Student: Which surface of the target does this minibinder cover?

Tutor: The target is a CheW-like domain-containing protein from Gammaproteobacteria. The binder covers a largely hydrophobic patch of strands, edged by loops, short helical stretches and an acidic N-terminal tail. Every structure and binding effect we discuss is predicted by computation, not measured.

Student: The target sequence is MNVDEVPSLLVPITDRRLLLPMVSIAETLPYKQPQEPKKIEGCKWYLGDILWRGIMVPMISYEAINGDAIADIKGVTQMVVLNNTGVHPKLPFICFPTQGIPRLSRVTNDSIVEDQMIVPKAFDQMNVHVAGEPAAIPNISKLEQAYVQLMSL

The starting binder, our first baseline, is MKLTKKEKRDKKFIEEAYKKIFGLILQETDNPLKYAKKARKLYKKYKDFEEFIKALKKLLPDYPVIQRAVNKLLEEYRASQ

Structure prediction before any mutation:
């Protein structure tokens, strides 16, 4: 058993993959259309809320919050519910739609390197290669803060 | 060399804590690869859970998400003793 390995998922989104450690993931599941989305003028990245395990969870577009186009609905087949960071105690979860089934990646210090040739998008923590595959590590706290600010929580 | 019952239990807690903190280092720190490397060194160094936790706290003092996670892991460990 290699104790240096951290189980993670490579999560497909439009034109790239996100690297998420399993400890940050509450669940991956088939896409659920948001219920009665709350429309907020000028905001393209808040998609509405879903009912998940008896809790209303906000769904955001990772593409749109970074200034890109919302994913083509034909490609949206899955979603990821993220565990909260604990920074905002009244926001237990957030989720976002994804474009396919995540793939397991066992991350080690030796398998992950920074890709300094890619300028990180606003909500990327770092762009990396994991065992030769490019991925972006999202900044989950920044995603949470954006939602908290949007809703004046 | 055989591990004691405490060392076997601490090893499991240290492994769990290391995996969780490594993930948080990647997501929450401004220098993920630097801190991941240092955390690996701490993981290899310590066989006592509380000493490992103290070292992690010292490594990452300015990261409240990580500090909260480390404190929760310590509480869970102590509750299990």
């Amino acid at each position: 058993m290699n104790v240096d390995e951290v189980p993670s998922l490579l999560v497909p989104i439009t034109d790239r993959r996100l690297l998420l450690p399993m400890v940050s993931i509450a669940e991956t599941l088939p896409y659920k259309q948001p219920q009665e989305p709350k429309k907020i003028e000028g905001c393209k990245w808040y998609l509405g809320d879903i009912l998940w395990r008896g809790i209303m969870v906000p769904m955001i577009s990772y593409e749109a919050i970074n200034g890109d186009a919302i994913a083509d609905i034909k490609g949206v087949t899955q979603m990821v519910v993220l565990n909260n960071t604990g920074v905002h105690p009244k926001l237990p979860f957030i989720c976002f739609p994804t474009q396919g089934i995540p793939r397991l990646s066992r991350v080690t210090n030796d398998s992950i390197v920074e890709d300094q040739m890619i300028v990180p998008k606003a909500f990327d923590q770092m762009n990396v290669h994991v065992a030769g595959e490019p991925a972006a590590i999202p900044n989950i706290s920044k995603l949470e803060q954006a939602y908290v600010q949007l809703m004046s929580l | 060399m055989k591990l004691t019952k405490k060392e076997k239990r601490d090893k499991k807690f240290i492994e769990e804590a290391y995996k969780k903190i490594f993930g948080l280092i990647l997501q929450e720190t401004d220098n993920p690869l630097k801190y991941a490397k240092k955390a690996r060194k701490l993981y290899k160094k310590y066989k006592d859970f509380e000493e490992f936790i103290k070292a992690l706290k010292k490594l990452l003092p300015d990261y409240p998400v990580i500090q909260r996670a480390v404190n929760k892991l310590l509480e869970e460990y102590r509750a299990s003793q």

The first step pairs Gly23→Asp with Leu26→Val in binder helix 1. What happens?

Tutor: The pair is predicted to weaken binding. Gly23 lies close to target Pro21 and Val23, and Leu26 rests on target Ile112, but the variant has no reliable pose. A crowded charge or a shortened hydrophobic side chain could be responsible. The baseline stays.

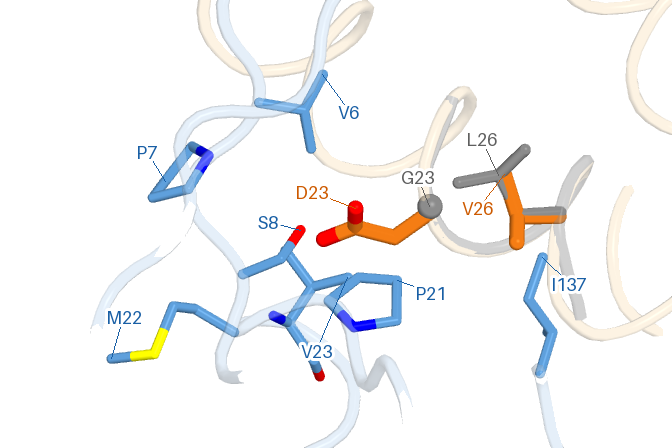
Gly23→Asp and Leu26→Val overlaid on the earlier pose near target Pro21 and Val23, with old side chains gray, new ones orange and target residues blue. In every panel, a dashed line is a polar contact in that particular model; the text goes by what most predictions agree on, which may be fewer bonds.

Student: What about Leu33→Tyr, in helix 2?

Tutor: Predicted affinity falls, so leucine stays. It nestles among target Ile112, Val113, Glu114 and Met126, whereas the tyrosine variant cannot be placed with confidence. The ring is probably too bulky.

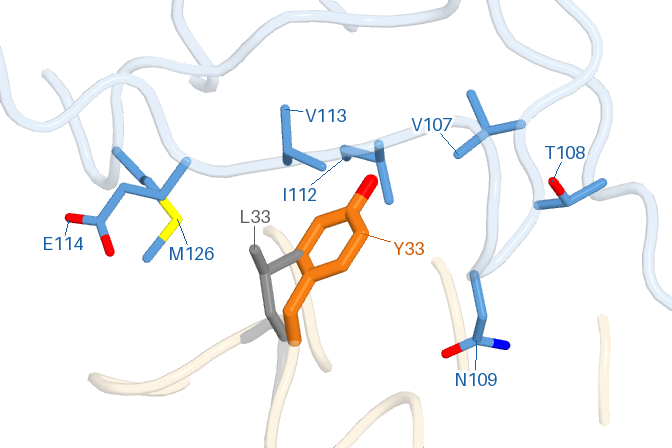
Leu33→Tyr overlaid on the earlier pose beside target Ile112, Val113, Glu114 and Met126.

Student: And Glu28→His, in helix 1?

Tutor: That design is far more likely to bind, by the model, and becomes the baseline. Glutamate hydrogen-bonds to target Ser141, while histidine lies against target Ile140. A mostly uncharged ring plausibly suits that hydrophobic neighbor better than a carboxylate. Binder Tyr18 and Lys19 also gain contact with target Val3.

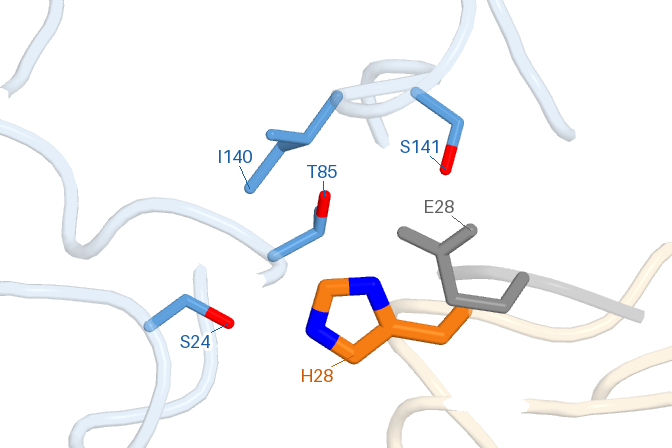
Glu28→His with target Ile140 and Ser141.

Student: How do Lys19→Gln and Tyr43→Phe fare together?

Tutor: They are predicted to strengthen binding, and both join the baseline. In helix 1, Lys19 leans on target Val3, whereas glutamine hydrogen-bonds to the backbone of target Asn2 and Glu5. In helix 2, either ring at 43 touches Val3. The amide may help hold the tail, but neither mutation can be credited separately.

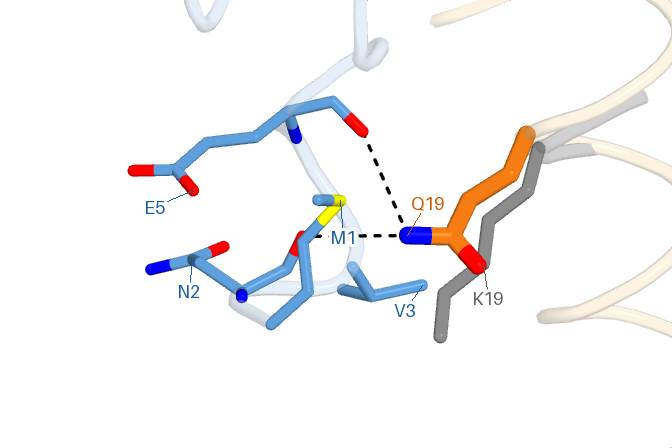
Lys19→Gln with target Asn2, Val3 and Glu5.

Student: What does Leu33→Pro do?

Tutor: It is predicted to be deleterious and is dropped. Proline only grazes target Ile112 and Met126, losing leucine's contact with Val113 and Glu114. It probably fills the site poorly, and it lacks a backbone NH for helical hydrogen bonding.

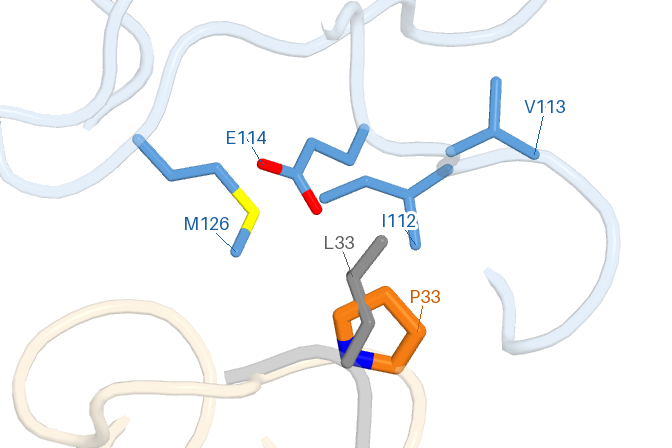
Leu33→Pro with target Ile112, Val113, Glu114 and Met126.

Student: Suppose Leu26→Ile comes with Lys37→Met?

Tutor: Predicted affinity falls sharply, and neither is kept. In this baseline Leu26 meets target Pro21 and Val107, and Lys37 in helix 2 has a backbone hydrogen bond involving target Asn109. The variant has no dependable pose. Isoleucine's branching near the backbone may fit badly, or the lost charge may matter.

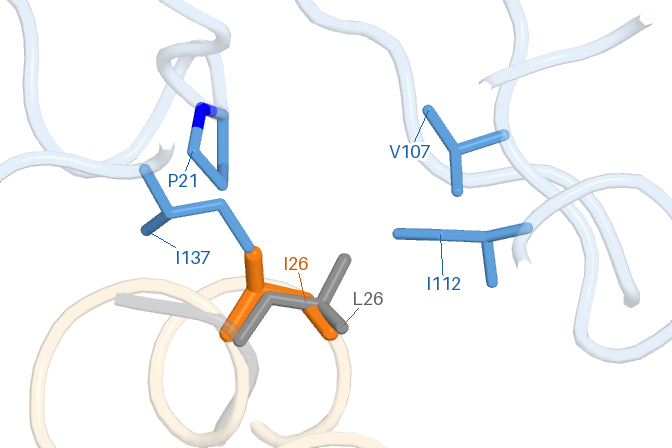
Leu26→Ile overlaid on the earlier pose near target Pro21 and Val107.

Student: And Tyr18→Ile, in helix 1?

Tutor: The mutation is predicted to be neutral, so tyrosine remains. Here it only brushes target Val3, Asp4 and Asn109, while isoleucine settles against Val3. Other contacts come and go, suggesting that this edge accepts more than one shape.

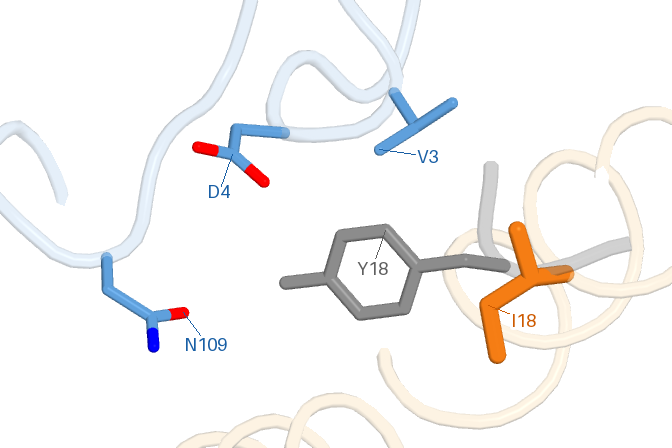
Tyr18→Ile with target Val3, Asp4 and Asn109.

Student: What comes of Pro32→Arg with Val65→Ala?

Tutor: The variant is much less likely to bind, by the model, and is set aside. Pro32, early in helix 2, sits on target Met126, and Val65 in helix 4 touches target Thr85. No trustworthy pose emerges afterwards. A long charged side chain may suit the methionine poorly, but alanine's shorter reach could also contribute.

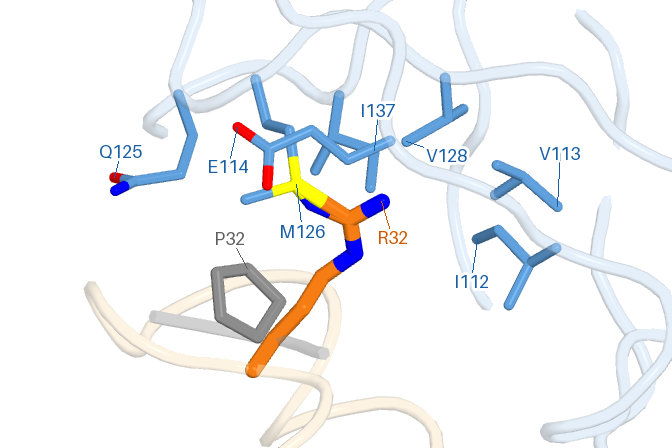
Pro32→Arg near target Ile112, Gln125 and Met126.

Student: How about Ala36→Tyr, in helix 2?

Tutor: Predicted affinity rises, and Tyr36 enters the baseline. Alanine scarcely reaches target Asn109. Tyrosine lies along target Thr108 and Asn109 and hydrogen-bonds to the Asn109 backbone, so it seems to fill spare room with a ring and a polar anchor. Binder Asp30 and Pro32 also engage target Gln125, although binder Gln19 loses its bond to Glu5.

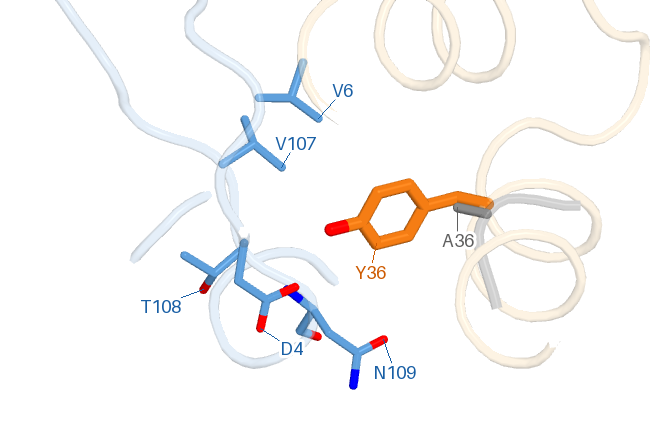
Ala36→Tyr with target Thr108 and Asn109.

Student: What if Glu15→Lys is combined with Pro32→Tyr?

Tutor: The combination is predicted to weaken binding greatly, so the baseline holds. Either side chain at 15, in helix 1, touches target Val3. Pro32 fits against target Gln125, Met126 and Ile137, but tyrosine meets Ile112 instead, and binder His28 loses Ile140. The ring may displace the binder, though the charge reversal cannot be excluded.

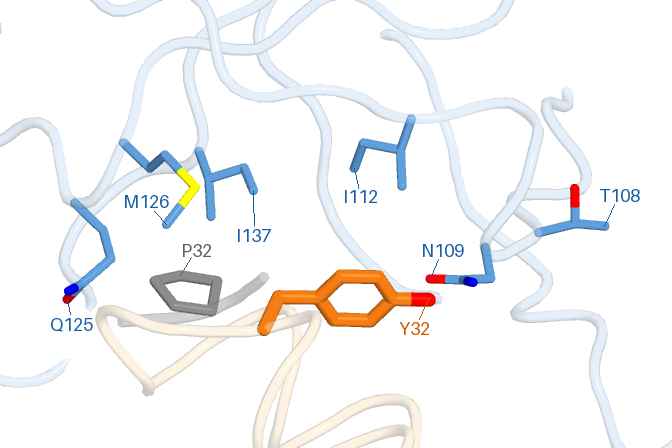
Pro32→Tyr with target Ile112, Gln125, Met126 and Ile137.

Student: And Leu33→Phe?

Tutor: By the model, this one is less likely to bind, and leucine stays. Phenylalanine keeps target Ile112 and Val113 but gives up Glu114 and Met126. With no hydroxyl involved, that points to the ring itself as a poor fit.

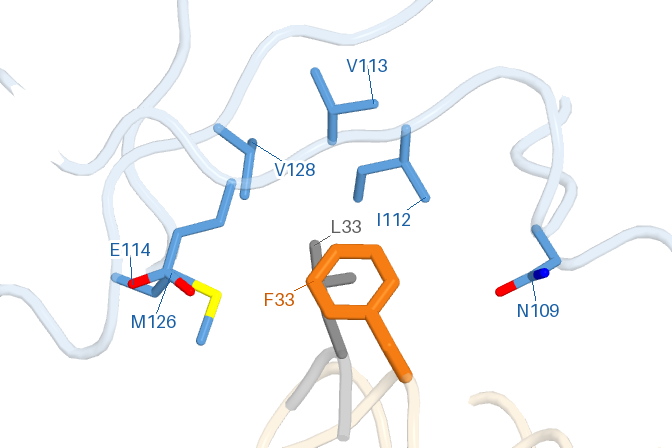
Leu33→Phe with target Ile112, Val113, Glu114 and Met126.

Student: What about Thr29→Ser alongside Pro32→Tyr?

Tutor: They are predicted to be strongly deleterious and are discarded. At 29, in the loop between helices 1 and 2, both residues just skim target Gln125. Tyr32 touches target Ile112 and Met126 but abandons Gln125 and Ile137. Binder Asp30 loses its bond to Gln125, and Leu33 loses Ile112. Tyr32 is the common suspect in both its pairings, though it never appears alone.

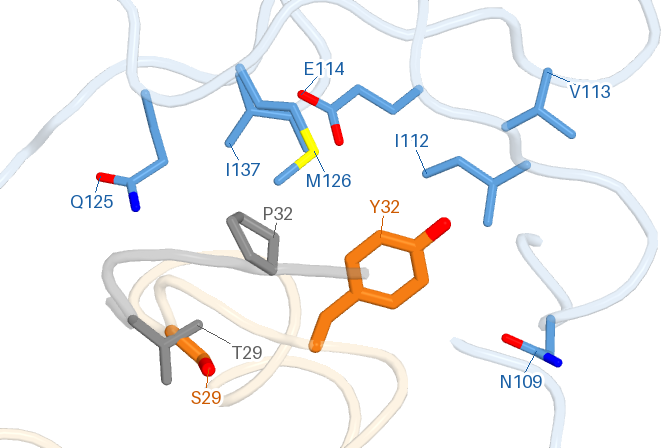
Thr29→Ser and Pro32→Tyr with target Ile112, Gln125, Met126 and Ile137.

Student: How does Leu33→Val compare?

Tutor: Predicted affinity is essentially unchanged, and the baseline keeps leucine. Valine preserves the contacts with target Ile112, Val113, Glu114 and Met126. A smaller branched aliphatic side chain apparently covers this site adequately.

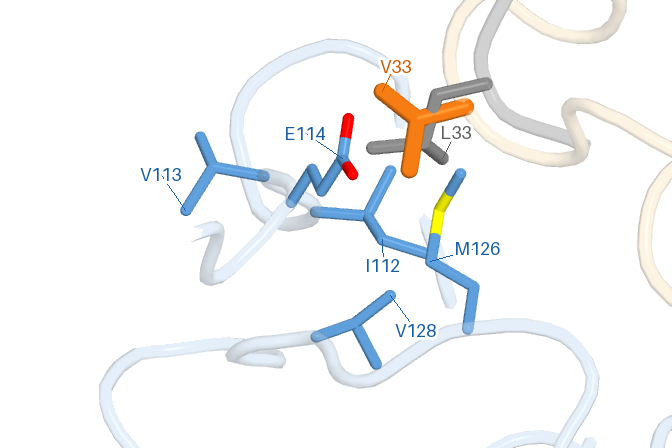
Leu33→Val with target Ile112, Val113, Glu114 and Met126.

Student: And Leu33→Tyr, now on the baseline carrying Tyr36?

Tutor: It is predicted to weaken binding severely and is not adopted. Leucine's fit against target Ile112, Val113, Glu114 and Met126 again gives way to an uncertain pose. The intervening mutations do not seem to make room for a ring.

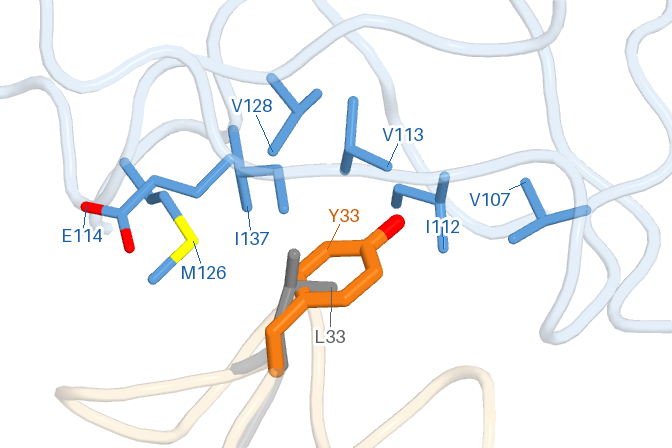
Leu33→Tyr overlaid on the earlier pose among target Ile112, Glu114 and Met126.

Student: What do Phe43→Tyr and Leu74→Gln do?

Tutor: Together they are predicted to be neutral, leaving the baseline as it is. Phe43 has no persistent target contact by now, and tyrosine comes only lightly against target Val3 and Asp4. Neither residue at 74, in helix 4, makes steady contact. Both positions appear peripheral.

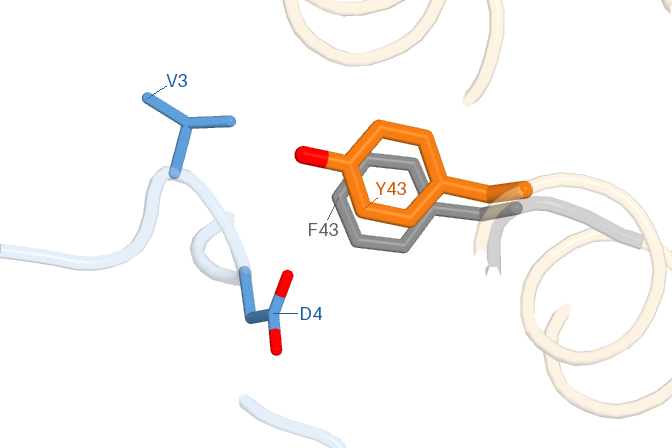
Phe43→Tyr with target Val3 and Asp4.

Student: And Gly23→Met?

Tutor: Predicted affinity drops steeply, so glycine stays. It sits just within reach of target Val6, Pro21 and Val23, and methionine leaves no credible pose. Helix 1 probably passes too close to admit a sizable side chain, which would also fit the earlier Asp23 variant.

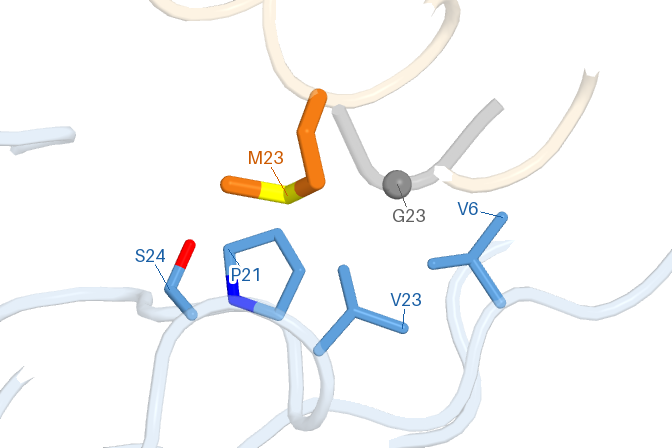
Gly23→Met overlaid on the earlier pose near target Val6, Pro21 and Val23.

Student: Which design is best overall?

Tutor: The baseline carrying Lys19→Gln, Glu28→His, Ala36→Tyr and Tyr43→Phe. It has a confidently modelled interface and is far more likely to bind than the start, by the model.

Its sequence is MKLTKKEKRDKKFIEEAYQKIFGLILQHTDNPLKYYKKARKLFKKYKDFEEFIKALKKLLPDYPVIQRAVNKLLEEYRASQ

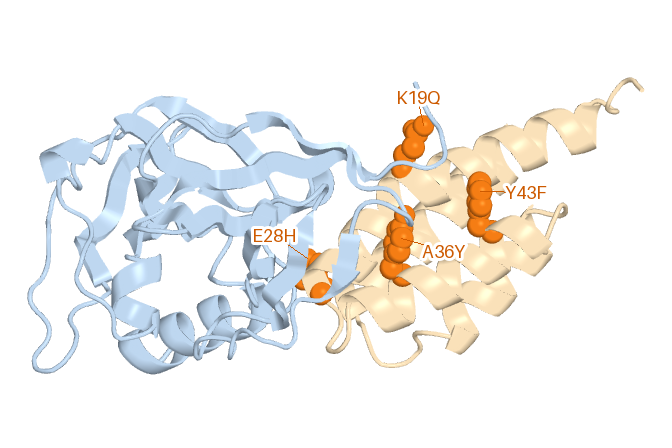
The whole final complex, with the target pale blue, the binder pale orange and side chains that differ from the start as orange spheres.

Student: So what does this target want from a binder?

Tutor: The predictions favor a close-fitting hydrophobic center: leucine or valine at binder 33 against target Ile112 and Met126, with compact Pro32 beside it and glycine at 23. Around that center they favor His28 on target Ile140 and Tyr36 along target Thr108 and Asn109.

Polar contacts stay in place at the rim, where binder Gln27 hydrogen-bonds to target Ser24 and the Pro138 backbone, and binder Arg40 forms a salt bridge with target Asp4, though no step tests them. Binder positions 18, 43 and 74 look more tolerant.

The predictions argue against aromatics or proline at 33 and a sizable side chain at 23. Less certainly, since these only appear in paired mutations, they disfavor bulky residues at 32 and valine or isoleucine in place of Leu26.